Changing a nanobody against CEACAM5

The target was an Ig-like C2-type domain of human cell adhesion molecule CEACAM5: PTISPSYTYYRPGVNLSLSCHAASNPPAQYSWLIDGNIQQHTQELFISNITEKNSGLYTCQANNSASGHSRTTVKTIT

The starting nanobody, numbered sequentially along its chain, was: QVQLVESGGGLVQAGGSLRLSCAASGSDYSLNHVGWYRQAPGKQRDFLAVIDGEDITNYADSVKGRFTISRDNAKNTAYLQMNSLKVEDTAVYYCAADFEVEDSELYWGQGTQVTVSS

A model of the two together, with the target as the first chain:
Amino acid sequence: PTISPSYTYYRPGVNLSLSCHAASNPPAQYSWLIDGNIQQHTQELFISNITEKNSGLYTCQANNSASGHSRTTVKTIT
Amino acid sequence: QVQLVESGGGLVQAGGSLRLSCAASGSDYSLNHVGWYRQAPGKQRDFLAVIDGEDITNYADSVKGRFTISRDNAKNTAYLQMNSLKVEDTAVYYCAADFEVEDSELYWGQGTQVTVSS
Repeated sequence: PTISPSYTYYRPGVNLSLSCHAASNPPAQYSWLIDGNIQQHTQELFISNITEKNSGLYTCQANNSASGHSRTTVKTIT
Repeated sequence: QVQLVESGGGLVQAGGSLRLSCAASGSDYSLNHVGWYRQAPGKQRDFLAVIDGEDITNYADSVKGRFTISRDNAKNTAYLQMNSLKVEDTAVYYCAADFEVEDSELYWGQGTQVTVSS
């Protein structure tokens, strides 16, 4: 899967909006993990008013009935 | 089976240094993103440092200037050099990493204890 947007660096106080896309048939079911912890089971991840505590490794999992695929990215709030 | 194994922890005096290693085994692929975290008893896991696939690094303010993350893909190992250690650095240290392959999962090590005494 791919994660959009690809920006690594964010200012504190803005909103973080990520989307995950996998080319999959049947369409994938998505999950977001931050630092290994499941946050949501959605294609989009939204966090308002981010702080330095939101820095970390963000993983999207894209699953269908036969397989699981993942992509991890870094988001750094400075 | 892919595993990350931390090593290099132990007991050290305040002001001292340690180098932690995070060695990958069971993978045919090189480490990509690597992060270091720590967790003291009764506290949440804290982010410390990250290195991306292009060797760009970032650090938490609490360790900036004292800790250095690096990666040696020839050895499939990442490192955390910890200098000027303080008693408050006492914790279990974890590495997390994915690999240079499509759809890599994020893997976690089991942790290594670091104890800093005064």

Nothing here rests on binding measurements; every structure and every outcome is a computed prediction.

1. The first candidate carried Glu102→Asp in the nanobody's CDR3. The starting design, which served as the parent sequence, could not be placed reliably on the target, so Glu102 had no known partner. The candidate was inferior by the score. The change kept the negative charge on a shorter side chain and left the binding position unresolved.

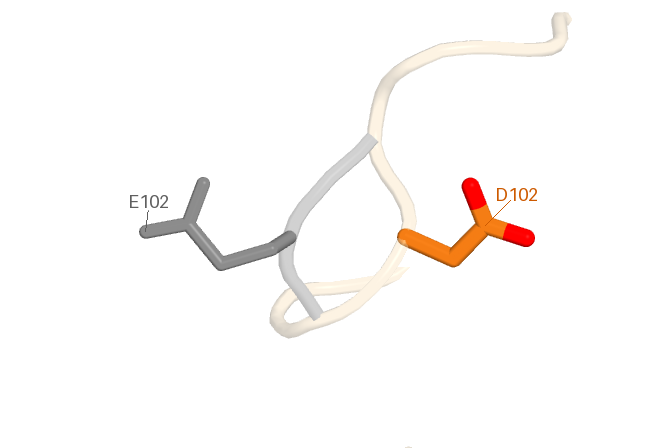
Glu102→Asp, with the old side chain in gray and the new in orange; target residues, blue in these close-ups, are too distant to appear here. In every panel, a dashed line is a polar contact in that particular model; the text counts only contacts that most of the models share.

2. Asp98→Thr and Leu106→Asp altered two CDR3 residues whose contacts were unknown. By the model, this candidate was less likely to bind. It had moved a negative charge along the loop and given up a hydrophobic side chain, but neither effect could be judged separately.

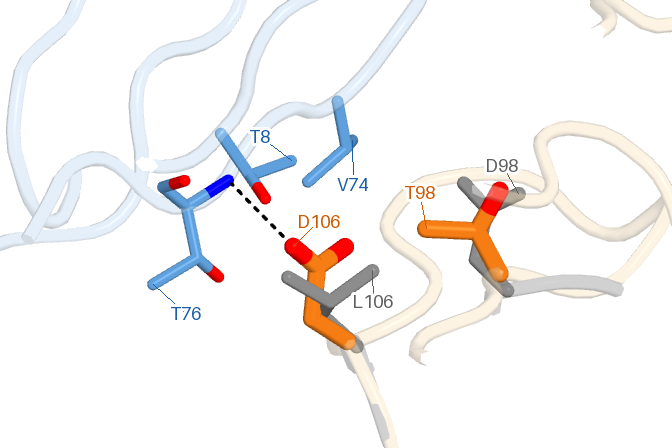
Asp98→Thr and Leu106→Asp, with target Thr8, Val74 and Thr76.

3. Leu106→Phe was tested alone, replacing the same branched side chain with an aromatic ring. The score put the candidate below the parent sequence. No dependable pose emerged, and extra hydrophobic bulk here was evidently not enough to anchor the loop.

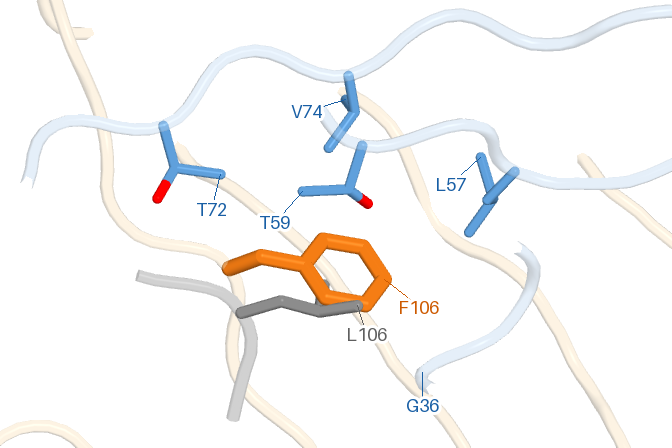
Leu106→Phe, with target Leu57, Thr59, Thr72 and Val74.

4. In CDR2, Val50→Trp enlarged a small hydrophobic residue that had no assigned contact. The result was inferior by the score. Tryptophan can bury a broad surface where there is room for it, but the model found no convincing fit.

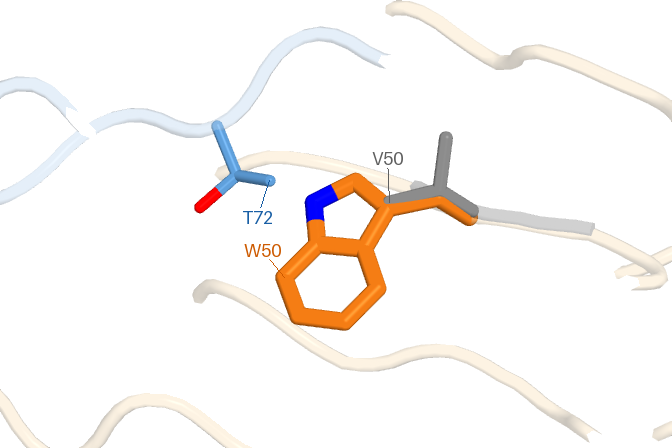
Val50→Trp, with target Thr72.

5. The next candidate combined Gly35→Phe in CDR1 with Asp103→Ser in CDR3, neither at a site with an established partner. Binding became less likely, by the model. Adding a ring and removing a charge left the placement uncertain, so contacts offered no explanation.

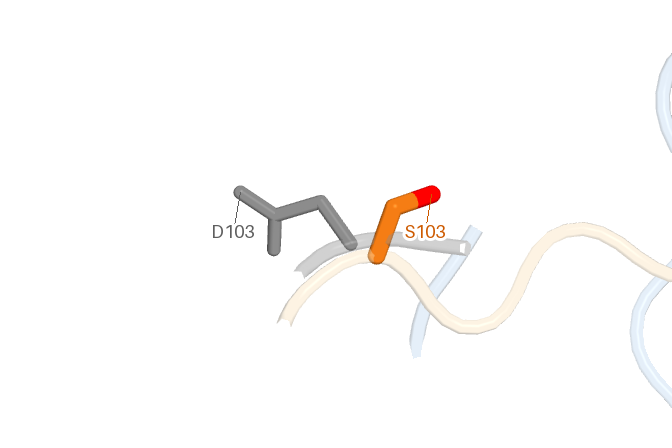
Asp103→Ser, with no target residue near enough to draw.

6. Asp103→Ile and Leu106→Ile exchanged a charged residue and a hydrophobic one in CDR3, both without known contacts. This candidate was inferior to the parent sequence by the score. The loop was now more hydrophobic and richer in β-branched side chains, yet it still found no definite site.

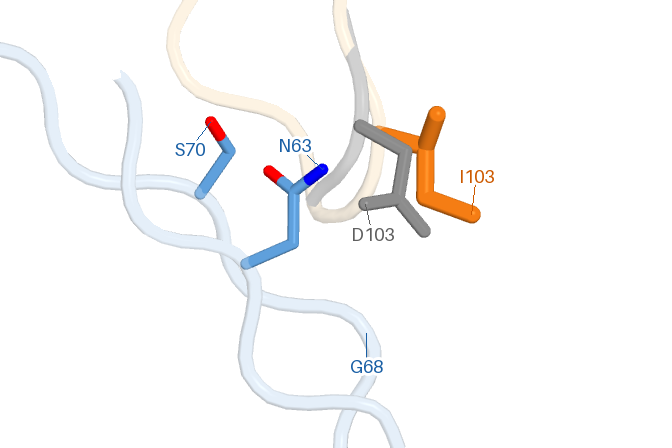
Asp103→Ile, with target Asn63, Gly68 and Ser70.

7. Val50→Phe in CDR2 was joined by Asp98→Tyr and Glu105→Tyr in CDR3; what the old residues touched was undetermined. The model rated the candidate less likely to bind. Its new aromatic rings produced no trustworthy pose, and the decline could not be assigned to any one of them.

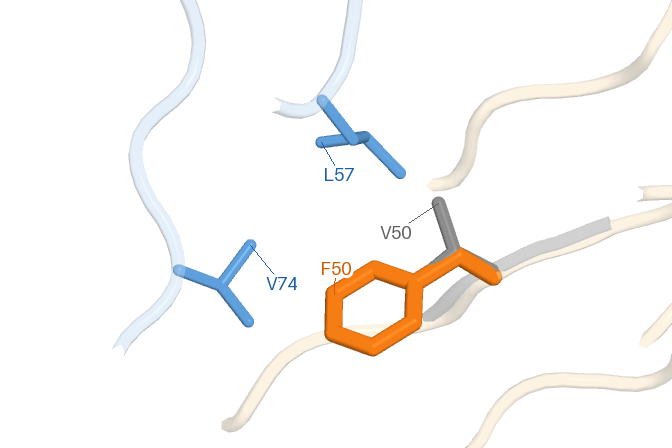
Val50→Phe, with target Leu57 and Val74.

8. Gly35→Val added a small branched side chain at a CDR1 position with no defined partner. By the score, the candidate was inferior, and its contacts remained unknown. Since the candidate containing phenylalanine here had also declined, the position may have had little room to spare.

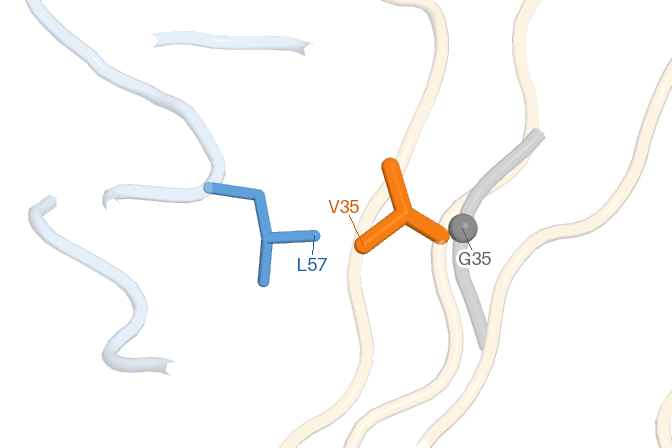
Gly35→Val, with target Leu57.

9. Ser104→Asp accompanied Leu106→Phe, at CDR3 sites still lacking assigned contacts. The pair made binding less likely, by the model, and yielded no settled pose. Phe106 had already been unfavorable alone, so the added charge was not necessarily responsible.

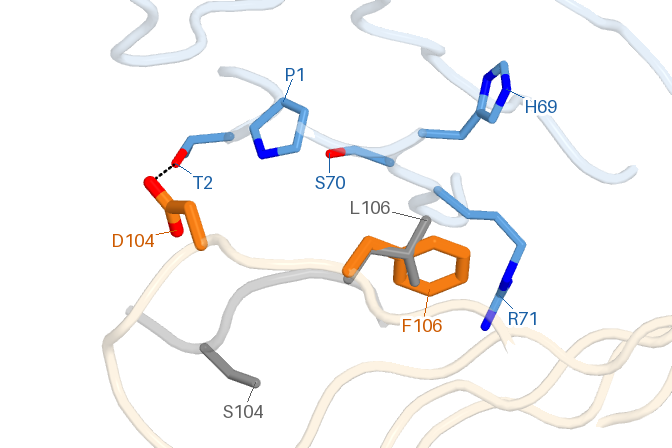
Ser104→Asp and Leu106→Phe, with target His69, Ser70 and Arg71.

10. Asn58→Leu in CDR2 came with Asp98→Gly and Ser104→Tyr in CDR3, none of the old residues having a known partner. The candidate proved inferior by the score. Side-chain polarity, loop flexibility and bulk had all changed together, and without a reliable complex their effects could not be separated.

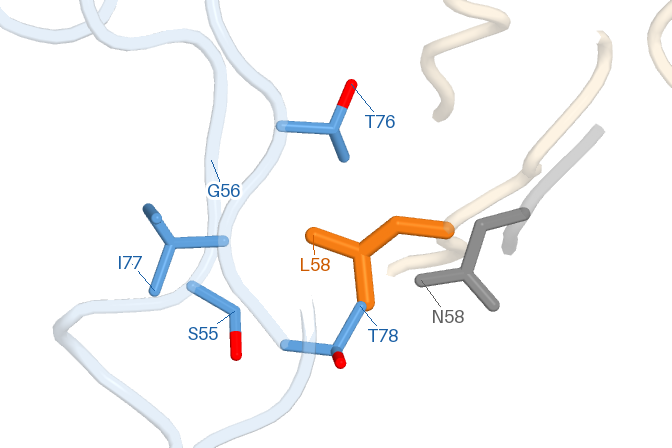
Asn58→Leu, with target Ser55, Gly56 and Thr76.

11. Ser104→Lys put a long, positively charged side chain into the acidic CDR3, in place of a serine with no established contact. By the model, the candidate was less likely to bind and still had no clear orientation. Aspartate, tyrosine and lysine at this position had now each appeared in an inferior candidate.

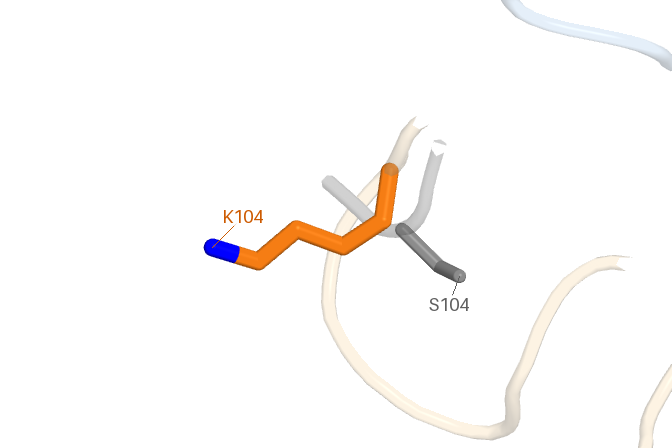
Ser104→Lys, with no target residue in drawing range.

12. Asn58→His and Tyr59→Thr in CDR2 were combined with Glu105→Tyr in CDR3; the old residues had no assigned contacts. The candidate was superior by the score and became the parent sequence. A definite pose now appeared. His58 hydrogen-bonded to target Glu52 and Ser55 and packed against target Thr76, while Thr59 only grazed target Glu52. Tyr105 rested against target Ser70. Histidine can both donate and accept hydrogen bonds, which plausibly suited that polar patch, and the tyrosine may have provided a separate foothold. No change could take sole credit, and Tyr105 had also been present in the inferior candidate 7.

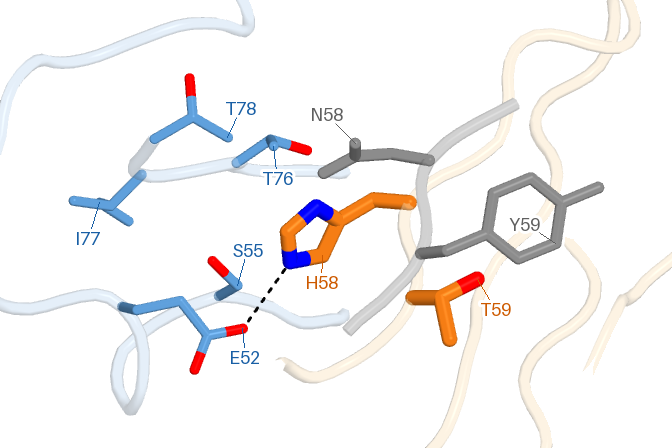
Asn58→His and Tyr59→Thr, with target Glu52, Ser55 and Thr76.

13. The next changes were Ile56→Leu in CDR2 and Phe99→Leu in CDR3. Ile56 had brushed target Tyr9, and Phe99 had made no lasting contact. The modelled interface improved, and both changes were carried forward. Leu56 touched target Tyr9 just as lightly, and Leu99 likewise had no steady partner. Elsewhere, the nanobody's Asp98 began to pack against target Thr72, while its His33 lost contact with target Leu57. The contacts of the changed residues did not explain the gain, which may have come from a shift in how the loops sat.

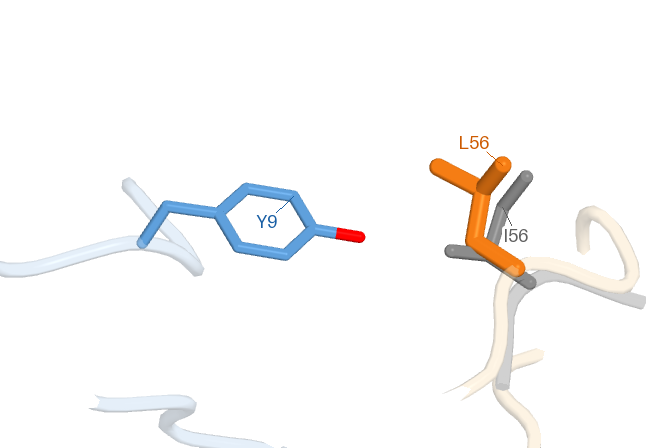
Ile56→Leu, with target Tyr9.

14. Ala96→Gly and Tyr105→Pro altered both ends of CDR3. Ala96 had lain at the edge of contact with target Leu57; Tyr105 had packed against target Ser70 and hydrogen-bonded to the backbone of target Gly68. The modelled interface deteriorated sharply, and the nanobody could no longer be placed with confidence. Proline lacks tyrosine's aromatic ring and hydroxyl and constrains the backbone, while glycine may have loosened the base of the loop. Either could have contributed.

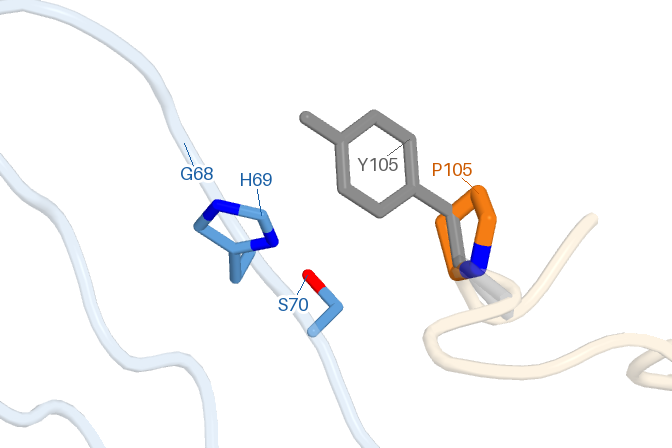
Tyr105→Pro, with target Gly68, His69 and Ser70.

15. Gly35→Tyr in CDR1 was paired with Leu56→Met in CDR2. Gly35 had made marginal contact with target Leu57, and Leu56 with target Tyr9. By the model, the candidate was far less likely to bind, and its pose was no longer defined. With target Leu57 already within reach of a glycine, a tyrosine ring probably crowded the interface. That reading fitted the earlier phenylalanine and valine candidates, although a cost from Met56 could not be excluded.

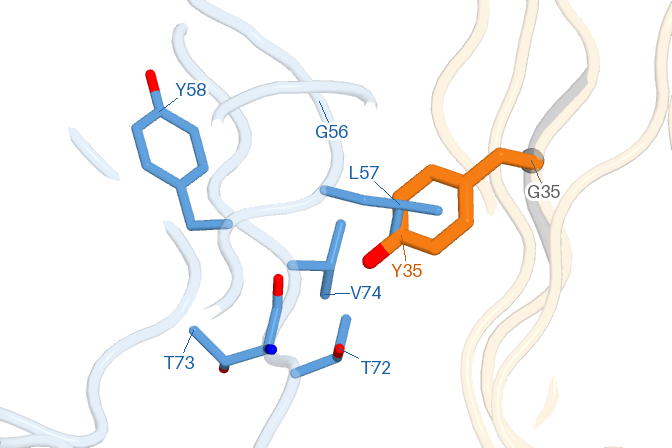
Gly35→Tyr, with target Leu57, Thr72 and Val74.

16. This candidate carried Leu56→Gly, Tyr105→Trp and Leu106→Asp. In the parent sequence, Leu56 skimmed target Tyr9, Tyr105 engaged target Ser70 and the Gly68 backbone, and Leu106 packed against target Leu57. The candidate was much inferior by the score and had no dependable pose. Aspartate would be a poor neighbor for the target's leucine, since burying a charge costs favorable interactions with water. Losing the tyrosine hydroxyl or the side chain at position 56 may also have mattered.

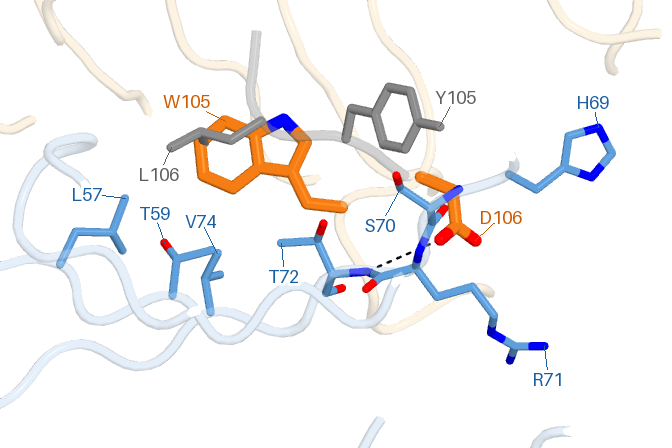
Tyr105→Trp and Leu106→Asp, with target Leu57, Ser70 and Thr72.

17. Asp52→Ser changed a CDR2 residue that had only just reached target Val74. The modelled interface improved, making this candidate the parent sequence. Ser52 packed against target Val74, and the nanobody's His33 gained packing against target Thr72. In CDR3, the Glu102 backbone formed a hydrogen bond with target Arg71, and Asp103 formed one with the backbone of target Ser70. Because the change was made alone, the gain belonged to it. A small, neutral side chain probably sat more easily beside the hydrophobic valine than a carboxylate had, letting the nanobody settle along that target strand.

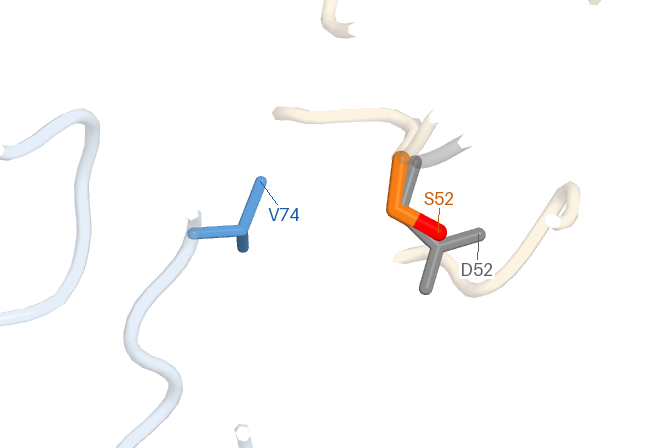
Asp52→Ser, with target Val74.

18. Asp98→Leu and Tyr105→His replaced CDR3 residues that packed against target Thr72 and Ser70, respectively. Binding was far less likely, by the model, and no firm pose remained. Every candidate that replaced Asp98, whether with threonine, tyrosine, glycine or leucine, had been inferior, perhaps because the aspartate helped shape the loop. Histidine may also have covered target Ser70 less well than tyrosine. Neither change, however, was tested alone.

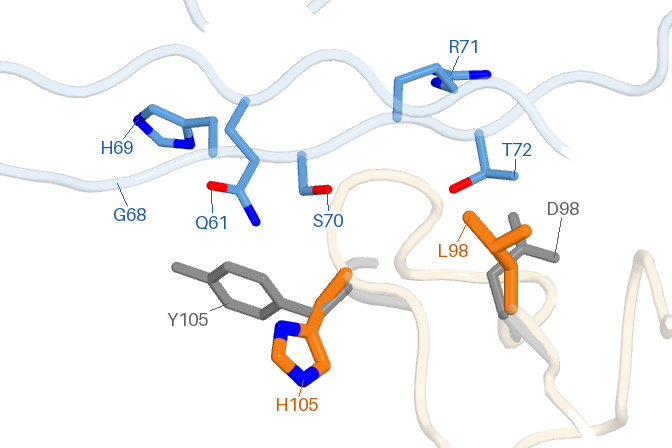
Asp98→Leu and Tyr105→His, with target Ser70, Arg71 and Thr72.

19. Thr59→Lys in CDR2 was combined with Ala96→Leu and Asp103→Thr in CDR3. Thr59 and Ala96 had lightly touched target Glu52 and Leu57, respectively. Asp103 had packed against target His69 and hydrogen-bonded both to it and to the backbone of target Ser70. The modelled interface deteriorated greatly, leaving the placement unresolved. Threonine, like the serine and isoleucine tried earlier, lacked the carboxylate that probably supported those bonds. Leu96 may have been too bulky, and any attraction between Lys59 and target Glu52 did not rescue the combination.

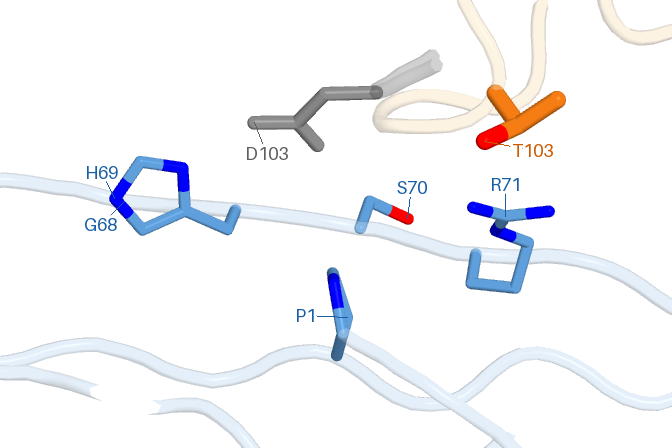
Asp103→Thr, with target His69, Ser70 and Arg71.

Candidate 17 was the best design overall, far superior to the start by the score and with a confidently predicted interface. It retained Asp52→Ser, Ile56→Leu, Asn58→His, Tyr59→Thr, Phe99→Leu and Glu105→Tyr: QVQLVESGGGLVQAGGSLRLSCAASGSDYSLNHVGWYRQAPGKQRDFLAVISGEDLTHTADSVKGRFTISRDNAKNTAYLQMNSLKVEDTAVYYCAADLEVEDSYLYWGQGTQVTVSS

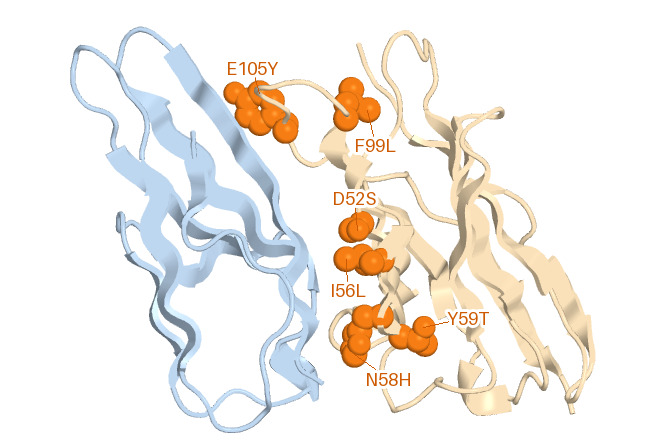
The final complex, with the target in pale blue, the nanobody in pale orange and the side chains that differ from the start as orange spheres.

On this target, the predictions favored a hydrophobic center bordered by hydrogen bonds. At the center, target Leu57 and Val74 were covered by the nanobody's moderately sized Val50 and Leu106 and its small, neutral Ser52. Nearby, His33 packed against target Thr72 and Val74 and bonded to the Thr72 backbone, while Leu56 met target Tyr9.

On one side, target Glu52 and Ser55 suited a hydrogen-bonding ring, His58. On the other, the target strand from His69 to Thr72 suited an acidic Asp103, backbone hydrogen bonds from Glu102 and Ser104, and packing by Tyr105 and Asp98. The unchanged framework also took part: Tyr37, Arg45 and Trp108 engaged the target's Asp35–Asn37 segment, and Phe47 lay against target Ser55 and Gly56. The nanobody's Asp61 bonded through its backbone to target Glu52, though it brought like charges close together.

The predictions argued against enlarging the nanobody's Gly35 or Val50, placing a negative charge beside target Val74 or Leu57, and replacing Asp98, Asp103, Ser104, Tyr105 or Leu106. Much of that evidence came from combined changes or from candidates without a reliable pose; the clearest predicted gain from a single change came from a small, uncharged residue at nanobody position 52.